# Designing a minibinder for a UspA domain

The target was a bacterial UspA domain-containing protein.

Target sequence: MEKRRCTMKVLLAIDDSTCSSSAVESLIKQSRPAETEVLVLHAIESGKLMPISYSYGMGPIFPQDYTAIVQQWRSEGEALAARAVQRLEAAGFKVSSQVEEGDARDVILNCAQSWHPDLILMGSHGRKGLDRFMLGSVSEAITRHAPCSVEVVRTPAVAA

Starting binder: SNYIIEYVIIDGYLVELPRPADSKPGDMFIAYGRDENGNVVYRVYFRYDEDGNLIMRIVKVPQ

A model of the two together, with the target as the first chain:
């Protein structure tokens, strides 16, 4: 019995950016579904809610609406992941998803260390990536620290 | 000759991504990130799709 692995494992890290959408379409165009297993991963960066009273030596005091904001972000992230899963399943891939709270860099690297993908695929920039020469901070960190190959997708420049 | 050169910074290294101006979607090219001594530290396989997206597979070269 041959023991060679027949499938490639791709960790597809996404947000709601155009670069992430292009990464999903790139995977569909370049990979054979029968030979590819995909884990769709989205990070909810709830740590970006900064307490306003921290400077007075008190512990963190969060806005009264903190729970509702985080629940909305989770709902949006789950919807985003579900749309990517649906797109990939329609193309014939074996797909699962995870939506995790935390710093995006840590979420992605921790997932790669536990799931052992052959490839991390992502957009070069998230929602706020304006510098065409630079990778976004998340993709830059993943390129530097990932335990496997990394593929990044950058949308075309806006025409002058 | 007629080349288009795009740039990306990977791990602090400036990587030039040259391609012929008459290149077609799907054509694959290789670029290199080099340290100050000229040693290759990154190899970048890149291509463009029909929508003009740049797709880069970035490989860290062991030192």

All structures and changes in binding described here were computational predictions, unconfirmed by experiment.

## The binder's first and fifth strands

Round 1 altered the binder by E6D, R47F, L54F and I58V, and its predicted grip loosened. The shorter D6 lost the salt bridge to target R154. F47 lay against target Q30 but gave up arginine's hydrogen bond to it and salt bridge to target E151. Positions 54 and 58 kept their contacts, while binder Y7 and I9 lost their hold on target F133. The lost polar pairings plausibly contributed, though no mutation was isolated.

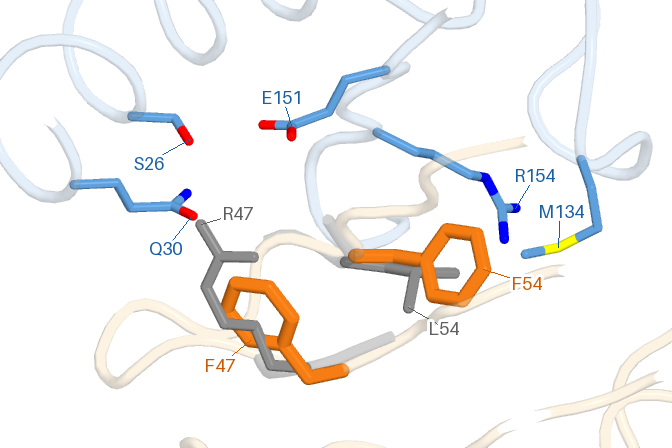
L54F and R47F are shown with target Q30, E151 and R154, with old side chains gray, new ones orange and target residues blue. The close-ups each come from a single predicted structure, whose polar contacts are dashed; some don't hold up in repeat predictions, and the text doesn't count them.

In round 2, calculations indicated that E6Y, V8Q, I9L and N53S strongly disfavored complex formation. The variant could not be placed reliably on the target. Originally, V8 and I9 had rested against target L135 and M134, and N53 had hydrogen-bonded to target S22. Putting polar glutamine on that greasy patch, or removing the charge of E6, may have been costly.

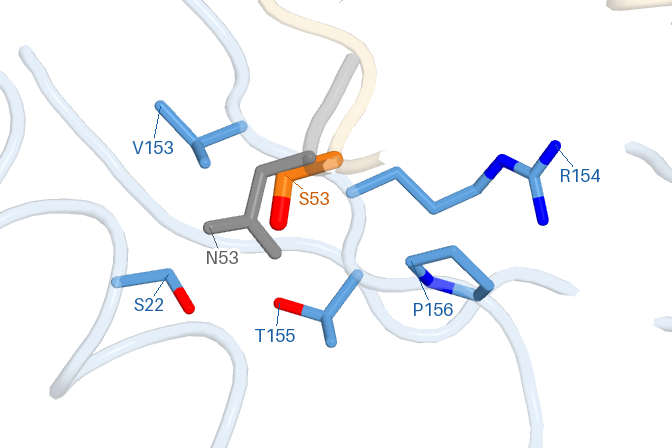
N53S is shown with target S22, V153 and R154.

The D11E, M56Y, I58E and K60E variant of round 3 was predicted to bind far more weakly than the baseline, and its bound structure was uncertain. M56 and I58 had paired backbones with target V152 and V150, their side chains meeting target V152 and T143. A bulky ring and a carboxylate probably suited those sites poorly. Lengthening D11 might also have upset its position between attractive R144 and repulsive E140 on the target.

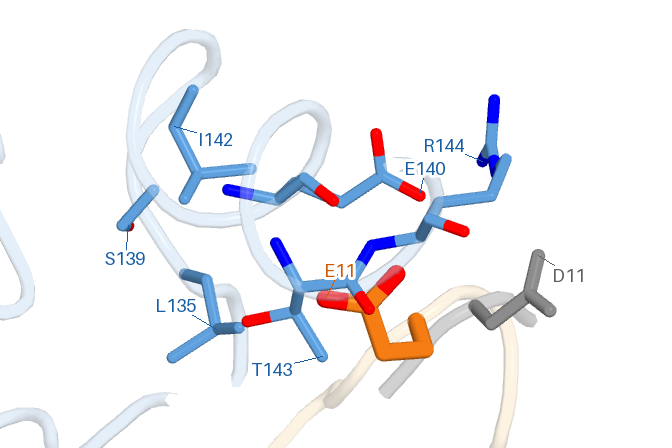
D11E, overlaid on the earlier pose, is shown with target E140, T143 and R144.

After Y7H and D49K in round 4, the binder likely bound much more loosely. No dependable complex emerged. Y7 had touched target F133 and hydrogen-bonded to the backbone of target R154, whereas D49 had no steady partner. Either the smaller ring or the charge reversal could have been responsible.

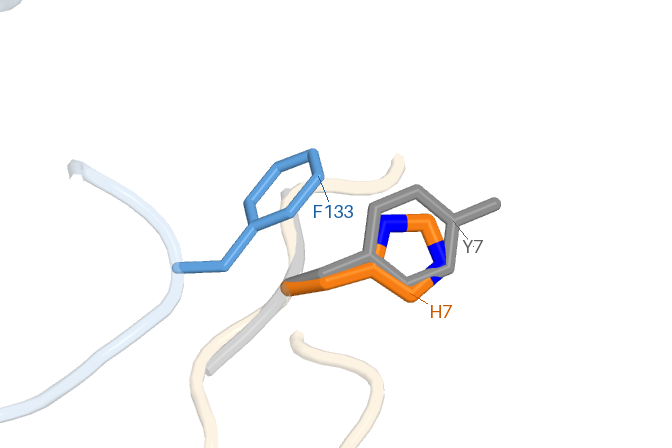
Y7H, overlaid on the earlier pose, is shown with target F133.

## The target's F133 loop and V152 strand

Round 5 introduced V8M, which tightened the predicted grip. Valine had reached only target L135, but methionine spread across target F133, M134, L135 and R154. Binder I10 also met target L135, although Y7 lost its firm contacts. A longer, flexible, nonpolar side chain apparently covered this hydrophobic loop better. The variant became the baseline.

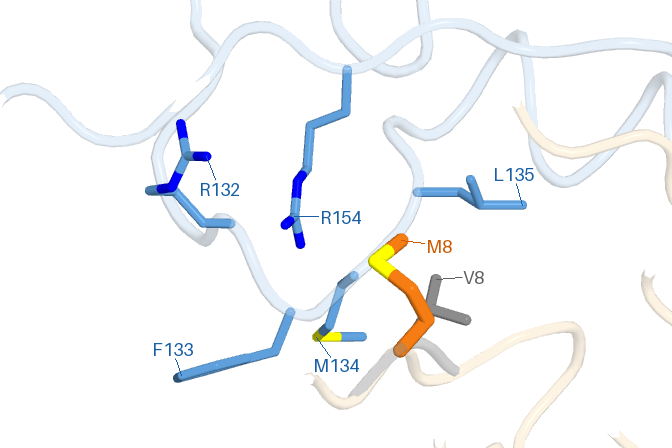
V8M is shown with target F133, M134, L135 and R154.

Round 6 found M56L computationally about neutral toward complex formation. Leucine kept the backbone hydrogen bond to target V152 but lost methionine's side-chain contact with it. This suggested that either aliphatic residue could serve while the strands stayed paired. The baseline kept M56.

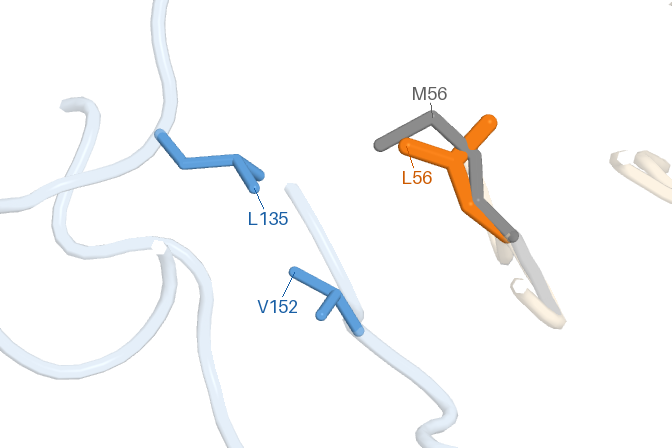
M56L is shown with target L135 and V152.

The E50Y and L54D variant of round 7 was a far weaker predicted binder than the baseline. Position 50 lost only a faint contact with target K29. D54 kept leucine's contacts with target R154 and added salt bridges to target R132 and R154, so the contacts did not explain the result. Carboxylates are costly to strip of water, and aspartate forms strands poorly, which might have outweighed the new attractions.

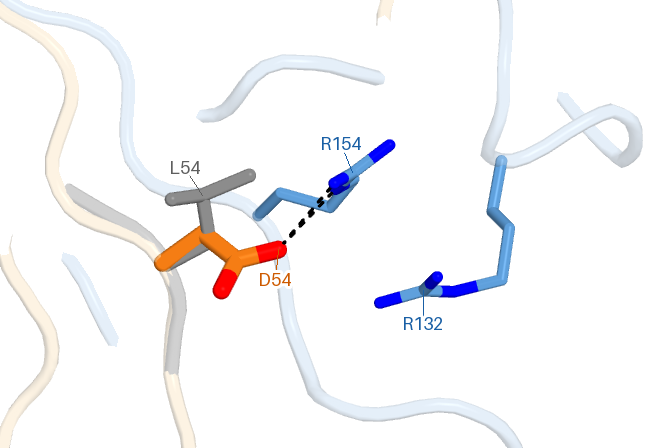
L54D is shown with target R132 and R154.

After Y42H and R57K in round 8, binding was expected to be much looser. H42 lost tyrosine's light touch on target T143 and R144. R57 had lain against target L119 and formed a salt bridge with target E151, but lysine merely grazed that strand. Binder I58 also lost its backbone bond to target V150. Keeping the positive charge seemed insufficient to preserve arginine's contacts.

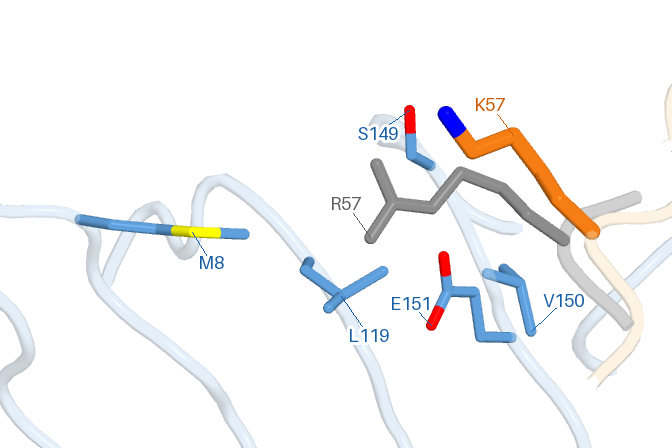
R57K is shown with target L119, S149, V150 and E151.

Round 9 brought Y7F, M8Q, N53W and L54Y, and the modelled grip loosened sharply. The binder's placement was unresolved. As in round 2, glutamine replaced a nonpolar residue facing the target's F133 loop. Large rings also replaced N53 and L54, which had contacted target V153 and R154, so crowding was another possible cause.

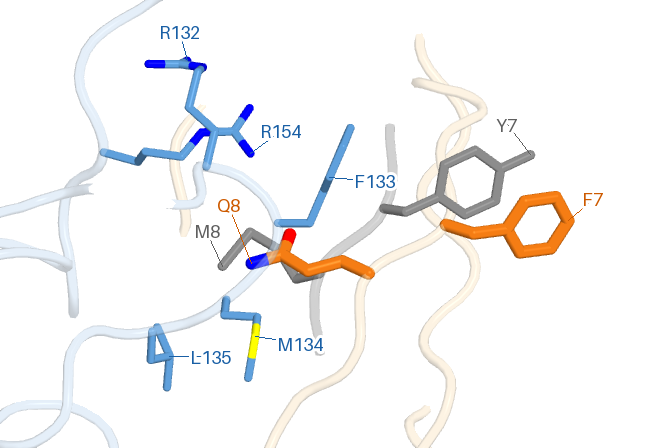
M8Q and Y7F, overlaid on the earlier pose, are shown with target F133, M134, L135 and R154.

## The paired strands and the target's T143 helix

In round 10, calculations indicated that I5T, F46W, M56L and V59E favored complex formation. Positions 5 and 46 had no steady target contact before or after. L56 retained both backbone and side-chain contacts with target V152, and E59 just brushed target S149. Binder M8 lost touch with target R154, and R47 lost its salt bridge to target E151. These contacts did not account for the gain. Since M56L alone had been neutral, the other mutations probably contributed, perhaps through the binder's own fold. All four entered the baseline.

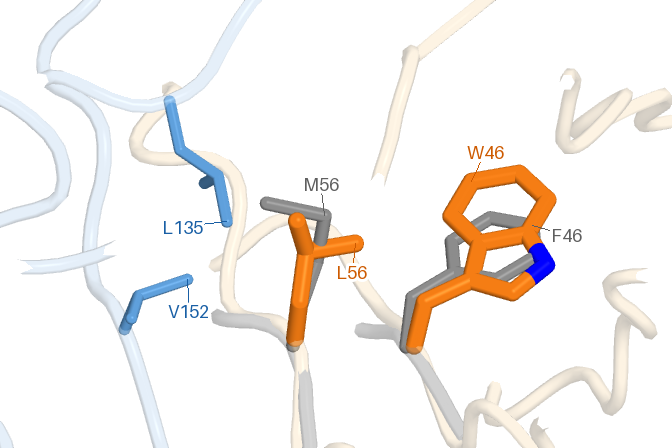
M56L and F46W are shown with target L135 and V152.

The Y42V variant of round 11 was predicted to be far weaker than the baseline. Tyrosine had by then settled against target T143, whereas valine made no steady contact. Binder M8 also lost target M134, and R47's restored salt bridge did not compensate. Together with the histidine in round 8, this suggested that position 42 needed a large side chain to reach the helix.

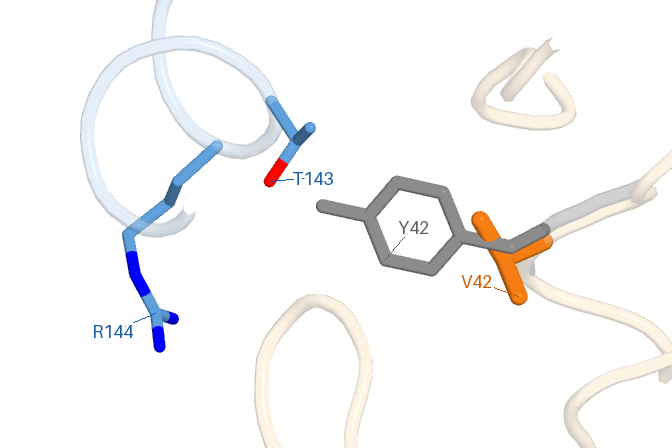
Y42V is shown with target T143 and R144.

After L54I and E59Y in round 12, the binder likely held on much more loosely. I54 kept leucine's contacts with target R154, and Y59 lost the marginal contact with target S149. Elsewhere, binder D11 and K60 lost hydrogen bonds to target E140 and R144, while Y7 and M8 regained contact with target R154. The hold on the helix may have mattered more than those gains, but neither mutation could be singled out.

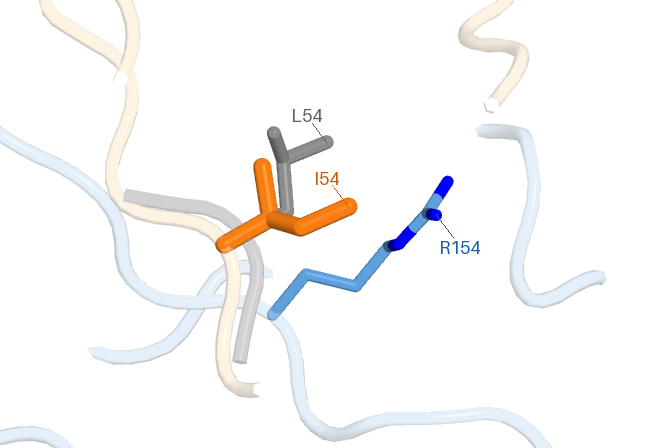
L54I is shown with target R154.

## Polar contacts and their nonpolar neighbors

Round 13 altered the binder by E6F, D11W, R47S and K60D, greatly loosening its predicted grip. No trustworthy arrangement was found. E6 and D11 had formed salt bridges with target R154 and R144, R47 had hydrogen-bonded to target Q30, and K60 to the backbone of target R144. Replacing them together probably removed too many polar anchors.

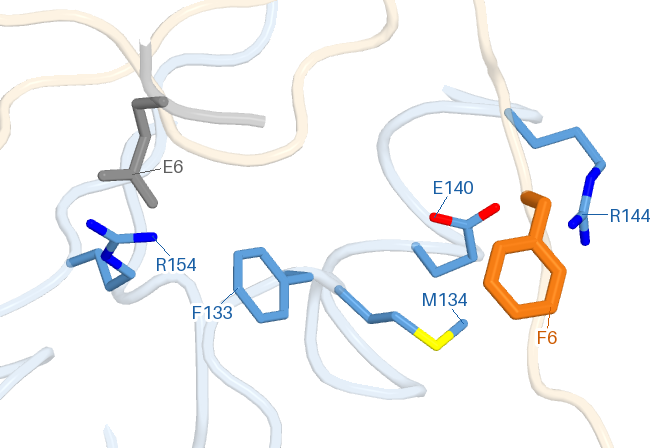
E6F, overlaid on the earlier pose, is shown with target F133, M134 and R154.

Calculations in round 14 indicated that R57M disfavored complex formation. Methionine only skimmed target L119 and E151, and could not form arginine's salt bridge. Binder R47 paired with target E151 instead, without making up the loss. Considered alongside the lysine variant, this implied that the site preferred arginine's combination of reach and charge.

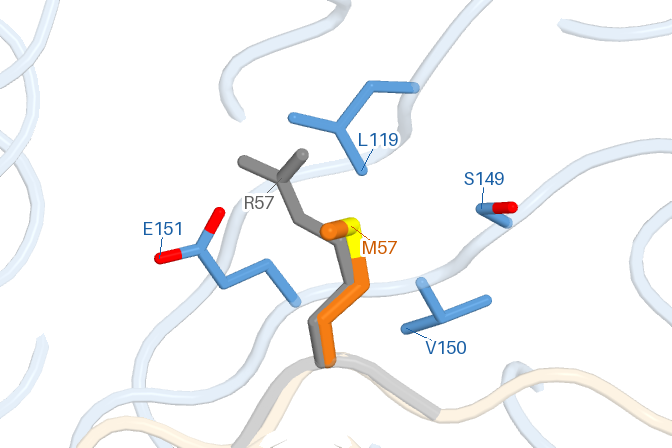
R57M is shown with target L119, S149, V150 and E151.

The I9T and P18E variant of round 15 was a stronger predicted binder than the baseline. T9 kept the backbone hydrogen bond to target F133, and position 18 had no steady target contact in either form. Binder Y48 gained a hydrogen bond to target R154, while M8 lost contact with target M134. Threonine suits strands, and replacing proline restores a backbone hydrogen-bond donor, so either might have helped indirectly. Both were carried forward.

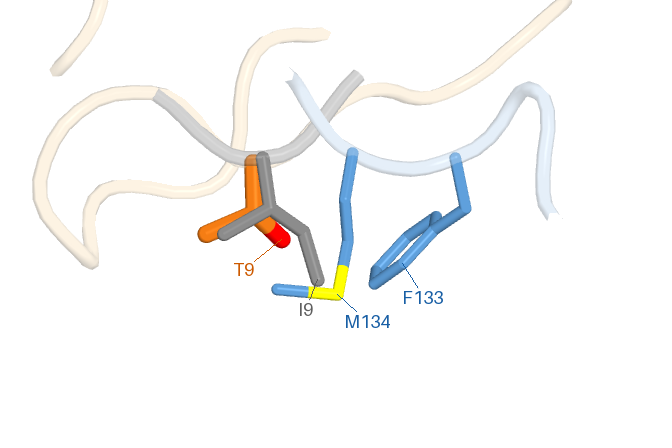
I9T is shown with target F133 and M134.

After Y7N and I58L in round 16, the binder was expected to bind more loosely. N7 grazed target F133 as tyrosine had, and L58 kept isoleucine's contacts with target T143 and V150. Binder Y48 lost its hydrogen bond to target R154, a possible indirect cost, although R47 regained its salt bridge to target E151. The baseline stood.

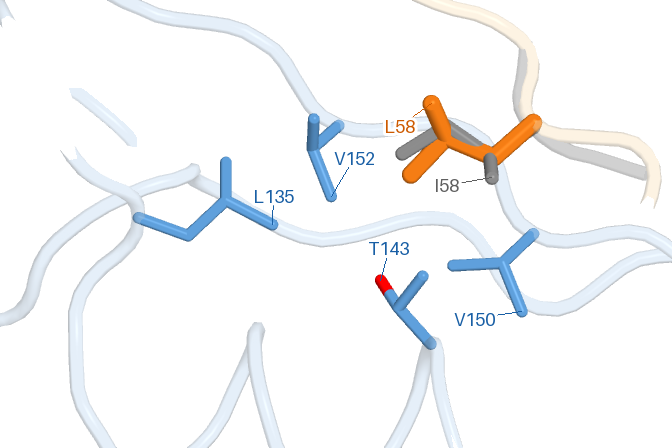
I58L is shown with target L135, T143, V150 and V152.

## The whole interface

The best design came from round 15 and carried I5T, V8M, I9T, P18E, F46W, M56L and V59E. It was predicted to bind far better than the starting binder, with a confidently modelled interface.

Final binder: SNYITEYMTIDGYLVELERPADSKPGDMFIAYGRDENGNVVYRVYWRYDEDGNLILRIEKVPQ

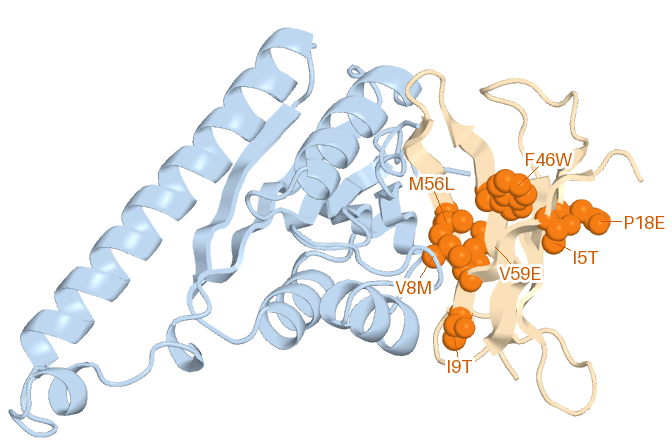
The final complex is shown with the target pale blue, the binder pale orange and the mutated side chains as orange spheres.

The predictions favored a binder that paired its fifth strand with the target's, through backbone bonds from L54, L56 and I58 to target R154, V152 and V150. Aliphatic side chains suited these positions, with leucine or methionine accepted at 56. Against the target's F133 loop, they favored methionine over valine at binder position 8, beside a backbone bond from position 9. Single mutations also supported the binder's large Y42 against target T143 and its R57 against target L119 and E151.

The best design retained binder E6 and D11 opposite target R154 and R144, with hydrogen bonds from binder R47, Y48 and K60. The predictions argued against shrinking Y42 or replacing R57. On the weaker evidence of combined mutations, they also disfavored glutamine at 8, replacing Y7 or the polar anchors, and putting acids or aromatic rings at 54, 56 or 58, even where new salt bridges formed.